A phenylalanine stands in a glycine-rich loop near the N-terminus of our target, a hydrogenase maturation protease from Thermoprotei, and a 71-residue minibinder is modelled against it.

The target: MSSKIIGVGNTLFGDDGVGFYYAYALRECSKSSVPIVSVETLDYSSLELIEGASNVVFIDAGNPGRLSEPRLFLFEKEELEGIIGNSGVSAVDPHDLSPLQLVYIGYSLGSFGGKAFFLVIPSFRIDIGFGLSRETAEKVFGSLVLLESLVRGLGETLIVDKECFSRKINEKVVYDSSP

The starting binder: MKSFEEFLEELKNSEAYKELVEAVKKAPEEEAIEIFRGFSKFVFRARPNMTPDEKRKILKMLEKVKEERNQ

This is the structural model for those sequences.
Amino acid sequence: MSSKIIGVGNTLFGDDGVGFYYAYALRECSKSSVPIVSVETLDYSSLELIEGASNVVFIDAGNPGRLSEPRLFLFEKEELEGIIGNSGVSAVDPHDLSPLQLVYIGYSLGSFGGKAFFLVIPSFRIDIGFGLSRETAEKVFGSLVLLESLVRGLGETLIVDKECFSRKINEKVVYDSSP
Amino acid sequence: MKSFEEFLEELKNSEAYKELVEAVKKAPEEEAIEIFRGFSKFVFRARPNMTPDEKRKILKMLEKVKEERNQ
Repeated sequence: MSSKIIGVGNTLFGDDGVGFYYAYALRECSKSSVPIVSVETLDYSSLELIEGASNVVFIDAGNPGRLSEPRLFLFEKEELEGIIGNSGVSAVDPHDLSPLQLVYIGYSLGSFGGKAFFLVIPSFRIDIGFGLSRETAEKVFGSLVLLESLVRGLGETLIVDKECFSRKINEKVVYDSSP
Repeated sequence: MKSFEEFLEELKNSEAYKELVEAVKKAPEEEAIEIFRGFSKFVFRARPNMTPDEKRKILKMLEKVKEERNQ
């Protein structure tokens, strides 16, 4: 059984970078039996990240205003194929994929047949700029229990040094955001 | 392999950059943000594994385009 954690986030756009920062902080501050990678973007070459995995856990920003609290979604192959279907794939940009689209393509090509989990972190400010809003950073902290419980439920180990993690995330909070 | 400074100069002279500048001038704020995000993804693909200092230079380029859009 192989599992992976994939943090996705565009670090040039404020809270849109949260998945990247989350995964980076996990790599620095945890003992993990699962690989943890951080990326800014997904495209067709990103299929290599999920190929053959039994479980993938994406960490990604939610659209502003859609969520007030972190949420964990599970999409098994049958559910995702029912939701997306083949009739809508013409809108897929192969150079700019969402995690959901990447998983759908993996199922469609037969290169991925596992479970896909999506830990979605609320975002509050998406604009040109490095760093996280204080609000998003607090949602990251609140989400750790979801991630730890999920990883344990998959039969894997994730032991997070909470002080290290808090420090690494707080380093990304923008104090002087001049506007 | 070309240097980051060479890459940045080529990027500033690229068709993609010219298209960015023109497109964000015409777009309302909400759409402009998505155009900037799309361009940034192109940059990440064209130059993977940028250092923090290299990303900072890309950020300043985007900030200039945004400021000029508002003028």

Every structure and outcome here comes from computation, with no assay behind it. That phenylalanine is the target's Phe13, in a site made mostly of loops. The binder presents helix 3 toward Phe13, Asp16 and Asp96, and helix 4 toward Ile128 and Phe130. Each variant builds on the current lead, initially the starting binder, and substitutions always refer to the binder.

We begin with Arg37His and Leu59Gly. Arg37, on helix 3, touches the target's Phe13 and salt-bridges to Asp16, while Leu59, on helix 4, lies against its Leu12, Ile128, Gly129 and Phe130. This variant is predicted to bind much less strongly. His37 keeps Phe13 but trades the salt bridge for hydrogen bonds to Asn10 and Asp16. Gly59 only grazes Leu12 and Ile128, likely leaving a hydrophobic patch uncovered and the helix less stable.

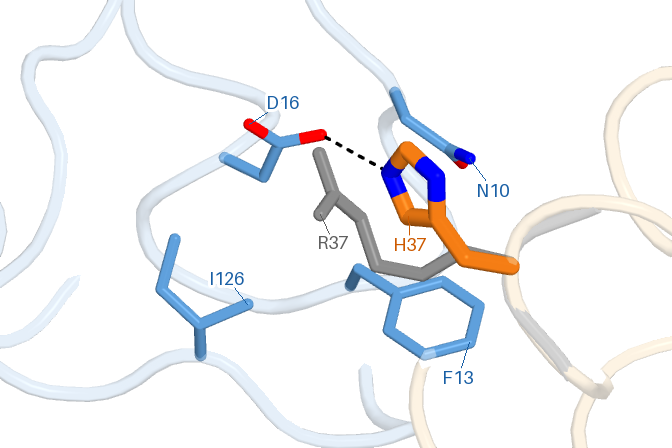
Arg37His near the target's Asn10, Phe13 and Asp16, with the old side chain gray, the new one orange and target residues blue. Throughout, dashed lines are the polar contacts of just the one model drawn; the text goes by what most predictions agree on, which may be fewer bonds.

Phe44Tyr comes with Leu59Asp. Phe44, on helix 3, rests against the target's Leu12, Glu40 and Thr41, and Leu59 covers the patch just described. The variant is predicted to perform far worse than the current lead. No reliable placement emerges, so there are no contacts to read, but burying a carboxylate among hydrophobic residues would be costly.

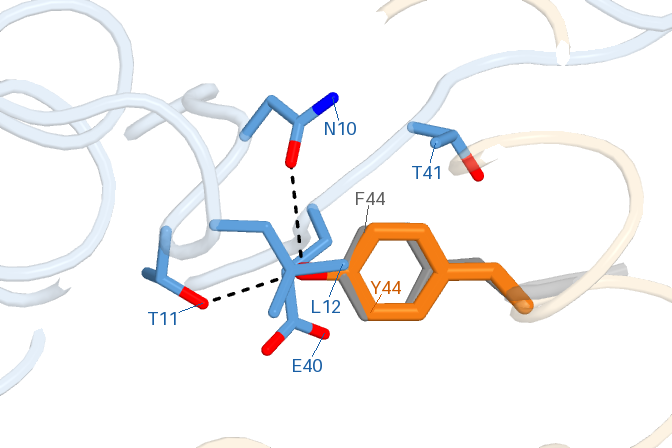
Phe44Tyr beside the target's Leu12, Glu40 and Thr41.

Lys55Ile and Leu59Lys both alter helix 4, where Lys55 salt-bridges to the target's Glu40 and joins Leu59 against Phe130. With these substitutions, recognition is expected to deteriorate sharply. The binder's position is uncertain. Plausibly the swap removes a charge that had a partner and puts one on a nonpolar surface.

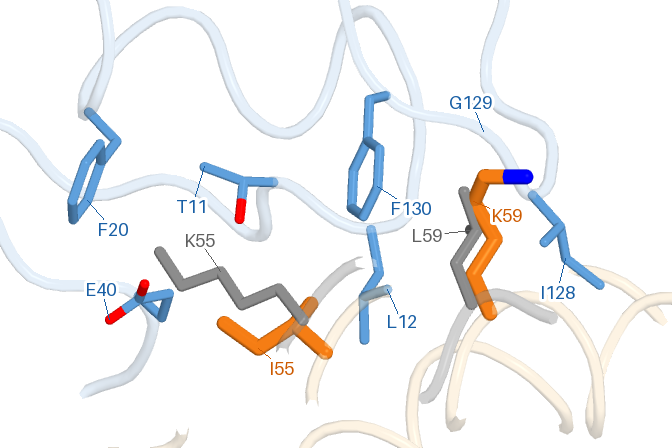
Leu59Lys and Lys55Ile with the target's Leu12, Glu40, Ile128 and Phe130.

Phe44His replaces the ring against the target's Leu12, Glu40 and Thr41, and Lys66Met replaces a helix 4 lysine that touches Ile128 and pairs with Asp127. This variant is expected to bind less strongly. His44 keeps its neighbours and adds a hydrogen bond to Asn10, while Met66 retains only Ile128. Nearby contacts shift too, with the binder's Leu59 losing Ile128. Either the missing salt bridge or the more polar ring could be responsible.

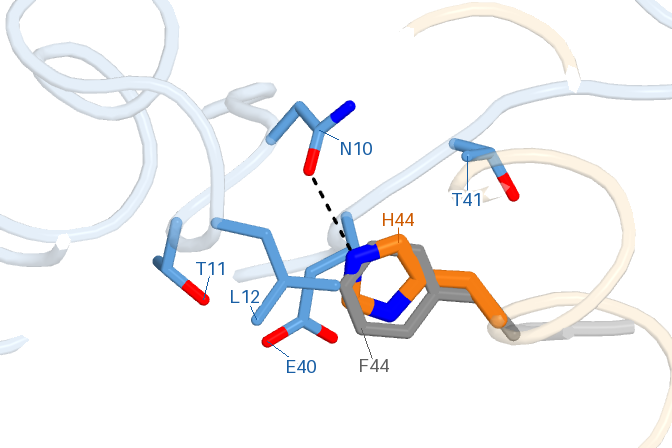
Phe44His among the target's Asn10, Leu12, Glu40 and Thr41.

Ile58Glu changes a helix 4 residue that just brushes the target's Leu12, and Leu59Ala shortens its more engaged neighbour. Predicted performance is far below that of the current lead. The complex cannot be modelled with confidence, though I suspect that less hydrophobic bulk and a new charge suit Leu12 poorly.

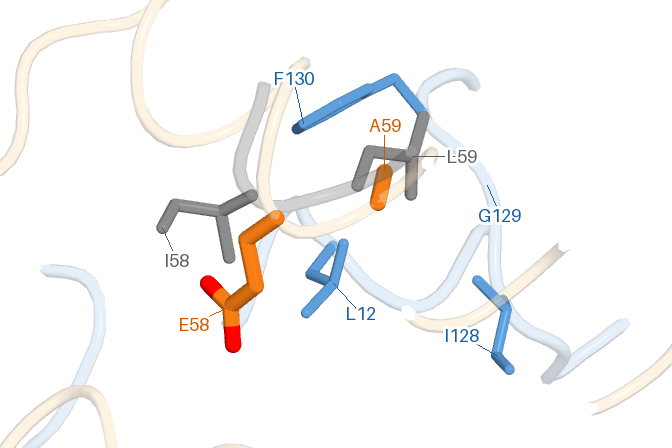
Leu59Ala and Ile58Glu facing the target's Leu12, Ile128 and Phe130.

Pro52Gln accompanies Leu59Phe. Pro52, early in helix 4, skims the target's Phe130, which Leu59 contacts fully. Should both be made, the prediction is that recognition will deteriorate greatly. Gln52 only brushes Phe130 and Lys172. Phe59 keeps Ile128 and Gly129 but loses Leu12 and Phe130, and the binder's Leu62 leaves Phe13. Shape seems to matter here as well as hydrophobicity.

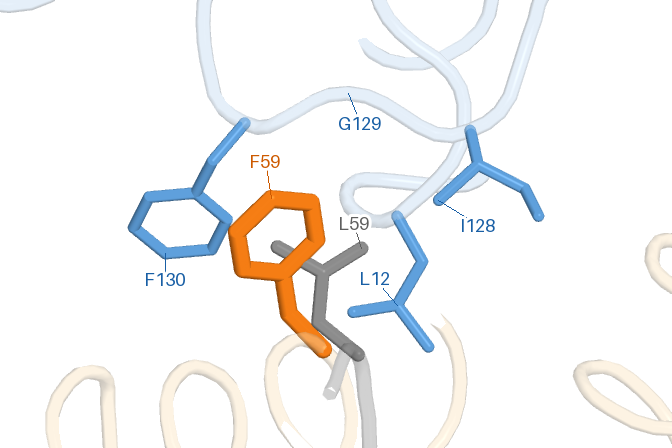
Leu59Phe with the target's Leu12, Ile128, Gly129 and Phe130.

Pro52Glu and Glu63Lys alter peripheral residues of helix 4, which lightly touch the target's Phe130 and Ile128 respectively. This variant is predicted to bind more strongly, and it becomes the current lead. Glu52 forms a salt bridge with Lys172, and Lys63 settles against Ile128. Reversing the charge at 63 may also suit the nearby Asp127, but the contributions cannot be separated.

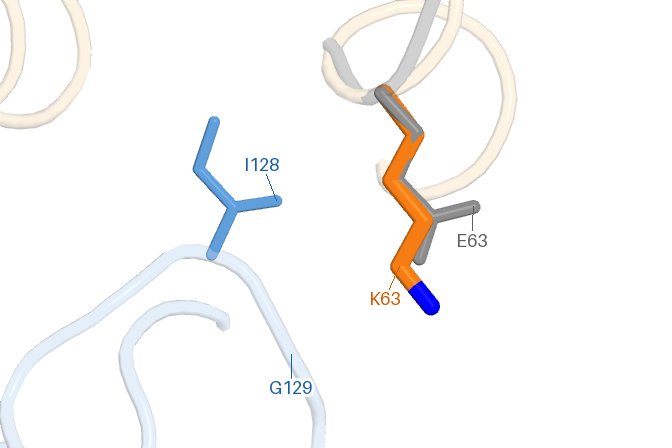
Glu63Lys beside the target's Ile128 and Gly129.

Phe44Tyr is now paired with Leu62Ala. Phe44 meets the target's Leu12, Glu40 and Thr41, while Leu62, on helix 4, spans Phe13 and Ile128. In the model, this variant performs far worse than the current lead. Tyr44 keeps its contacts and adds hydrogen bonds to Asn10 and Thr11. Ala62 no longer reaches Phe13, and the binder's Leu59 loses Ile128, so loosened hydrophobic packing is the likelier cause.

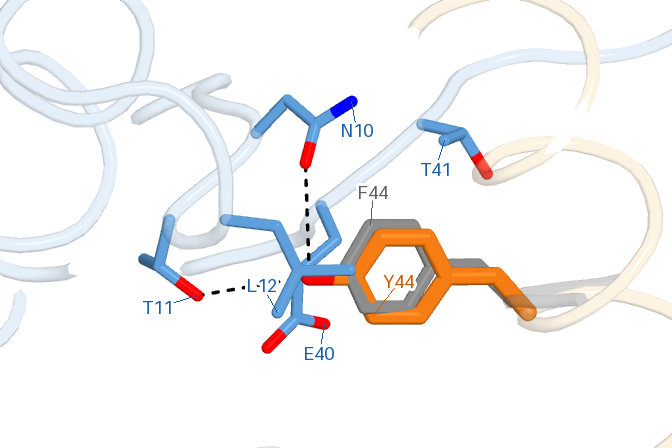
Phe44Tyr with the target's Asn10, Thr11, Leu12 and Glu40.

Ser40Pro replaces a helix 3 serine that hydrogen-bonds to the target's Asn10 and touches Phe13, and Lys55Leu removes the partner of Glu40. Recognition is expected to fall off steeply. No dependable arrangement of the chains is found. Proline may distort the helix, and neither new side chain can make its predecessor's polar interaction.

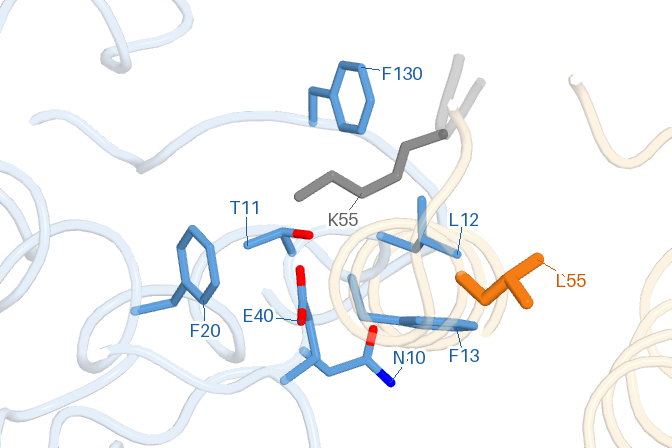
Lys55Leu, laid onto the earlier design's pose, near the target's Leu12, Glu40 and Phe130.

Leu59Tyr and Lys63Tyr put rings on successive turns of helix 4, where both old residues touch the target's Ile128 and Leu59 also covers Leu12, Gly129 and Phe130. The variant is predicted to bind less strongly. Both tyrosines reach Pro179, but Tyr59 gives up Leu12 and Tyr63 gives up Ile128. The binder's Glu29 also comes close to the like-charged Asp127. As with phenylalanine, a ring at 59 appears to fit poorly against Leu12.

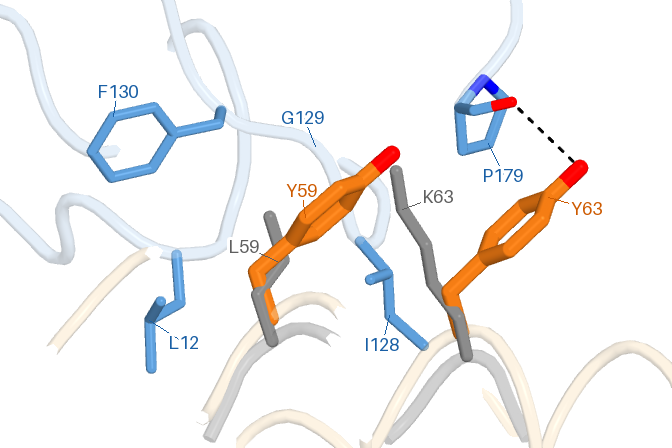
Leu59Tyr and Lys63Tyr with the target's Leu12, Ile128, Phe130 and Pro179.

Phe36Leu changes a helix 3 ring lying against the target's Phe13 and Ile128, and Leu59Ile rebranches the side chain over the Leu12 patch. This variant is predicted to outperform the current lead, and takes its place. Ile59 preserves Leu12, Ile128, Gly129 and Phe130, while Leu36 keeps only Phe13. The binder's Ile33 now meets Phe13, and its Lys55 meets Leu12. The helices may seat more snugly, although those added contacts also appeared in variants that fared worse.

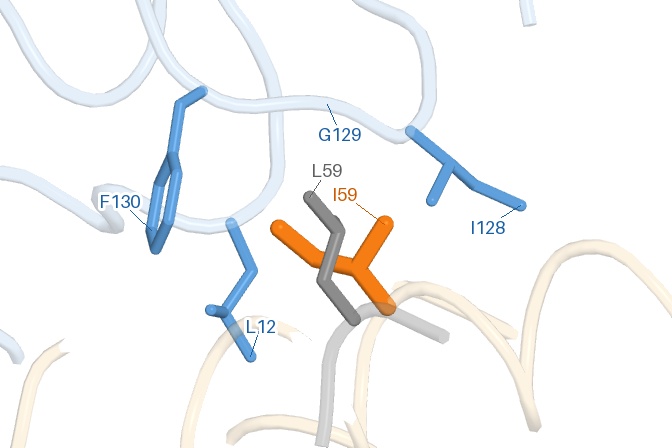
Leu59Ile against the target's Leu12, Ile128, Gly129 and Phe130.

Lys41Ala removes a helix 3 lysine that touches the target's Thr41 and salt-bridges to Asp96, and Arg56Ile alters a helix 4 contact with Phe130. Recognition is expected to continue essentially unaltered, so the lead stays. Ala41 still touches Asp96, Ile56 still touches Phe130, and the binder's Arg45 gains Asp43. The salt bridge looks dispensable, unless the other changes offset its loss.

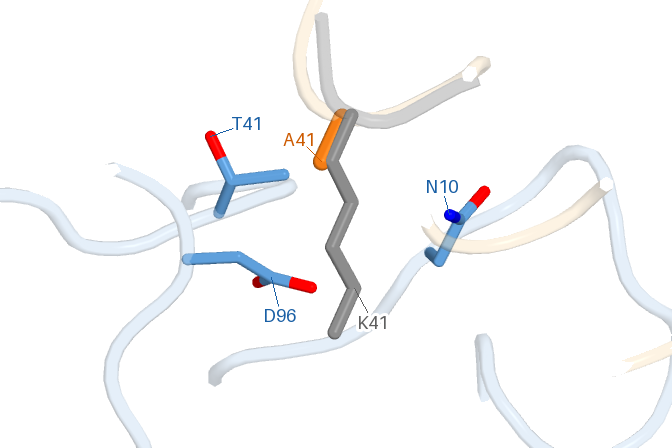
Lys41Ala near the target's Asn10, Thr41 and Asp96.

Leu36Ile and Ile59Ala revisit the residues covering the target's Phe13 and the Leu12 patch, respectively. This variant is expected to bind far less strongly. Ile36 keeps Phe13 and adds Ile128, but Ala59 hardly reaches Leu12 or Ile128. The binder's Lys55, Leu62 and Lys63 lose hydrophobic contacts too, which suggests that position 59 helps seat the whole of helix 4.

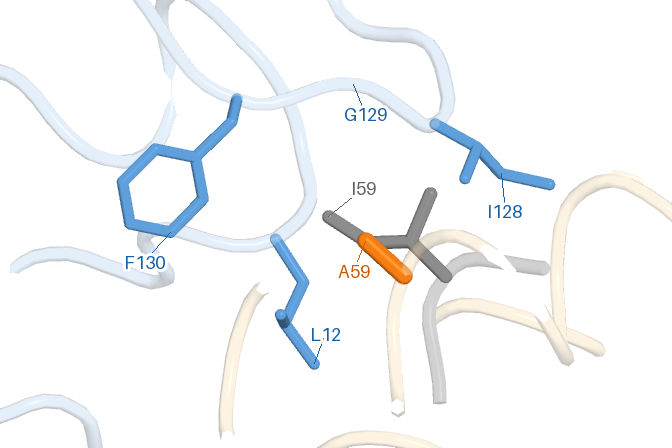
Ile59Ala opposite the target's Leu12, Ile128, Gly129 and Phe130.

Arg37Lys and Phe44Tyr both lie on helix 3, where Arg37 engages the target's Phe13 and Asp16, and Phe44 its Leu12, Glu40 and Thr41. Predicted performance is on par with the current lead, which is retained. Lys37 preserves the salt bridge and the Phe13 contact, and Tyr44 again adds hydrogen bonds to Asn10 and Thr11. Tyrosine thus seems tolerated, pointing to Leu59Asp and Leu62Ala as the trouble in its earlier pairings.

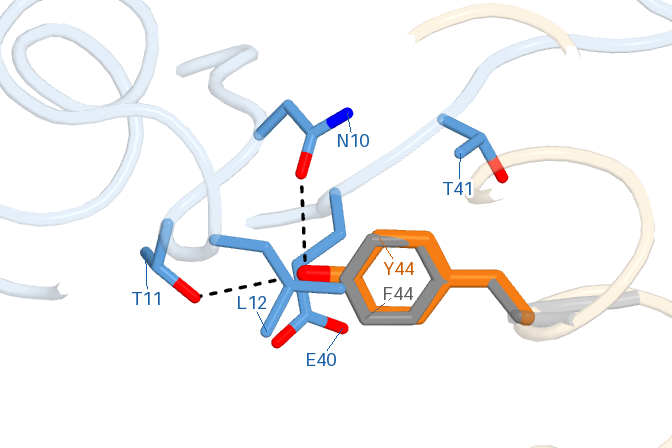
Phe44Tyr alongside the target's Asn10, Thr11, Leu12 and Thr41.

Phe44Leu and Leu62Phe exchange side chains between the position facing the target's Leu12, Glu40 and Thr41 and the one spanning Phe13 and Ile128. Recognition is predicted to stay much the same, and the lead is unchanged. Each new residue keeps the old one's partners, so both positions seem to accept either an aliphatic or an aromatic side chain.

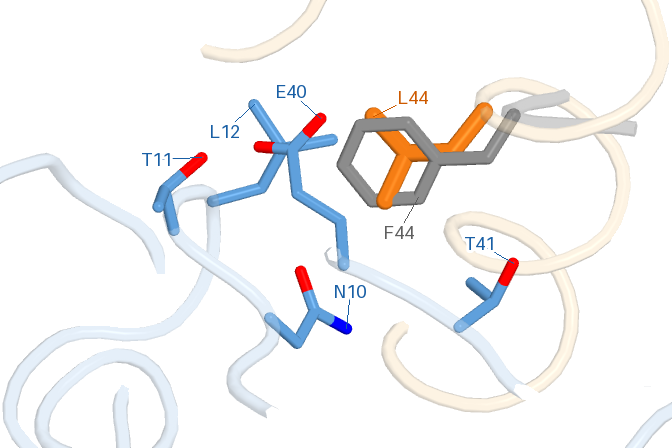
Phe44Leu next to the target's Leu12, Glu40 and Thr41.

The best design overall carries Phe36Leu, Pro52Glu, Leu59Ile and Glu63Lys. It has a confidently modelled interface and is predicted to be far better than the starting binder.

Its sequence: MKSFEEFLEELKNSEAYKELVEAVKKAPEEEAIEILRGFSKFVFRARPNMTEDEKRKIIKMLKKVKEERNQ

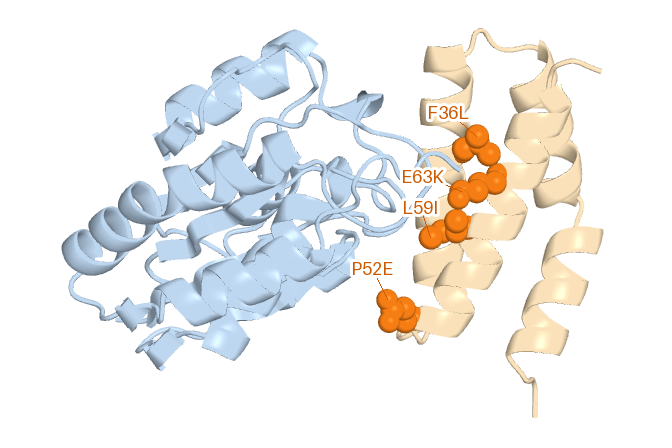
The final complex, with the target pale blue, the binder pale orange and side chains that differ from the start as orange spheres.

What the predictions favor is close hydrophobic cover for the target's Leu12, Phe13, Ile128 and Phe130. Every variant changed two residues, so preferences at single positions are inferences. The clearest is at binder position 59, which suits isoleucine or leucine: every variant with a tiny, charged or aromatic residue there fared worse. Position 62 appears to need leucine or phenylalanine to reach Phe13, which Ile33 and Leu36 also cover, and position 44 accepts phenylalanine, tyrosine or leucine.

Around that core, the predictions favor keeping a positive charge at 37 for the target's Asp16, Lys55 for Glu40, Lys66 for Asp127 and Ser40 for Asn10. Glu52 and Lys63 help as a pair, although the salt bridge to Lys172 is absent from the final model, and positions 41 and 56 look forgiving. Avoid proline within helix 3, alanine at 59 or 62, and giving up hydrophobic contact in exchange for extra hydrogen bonds.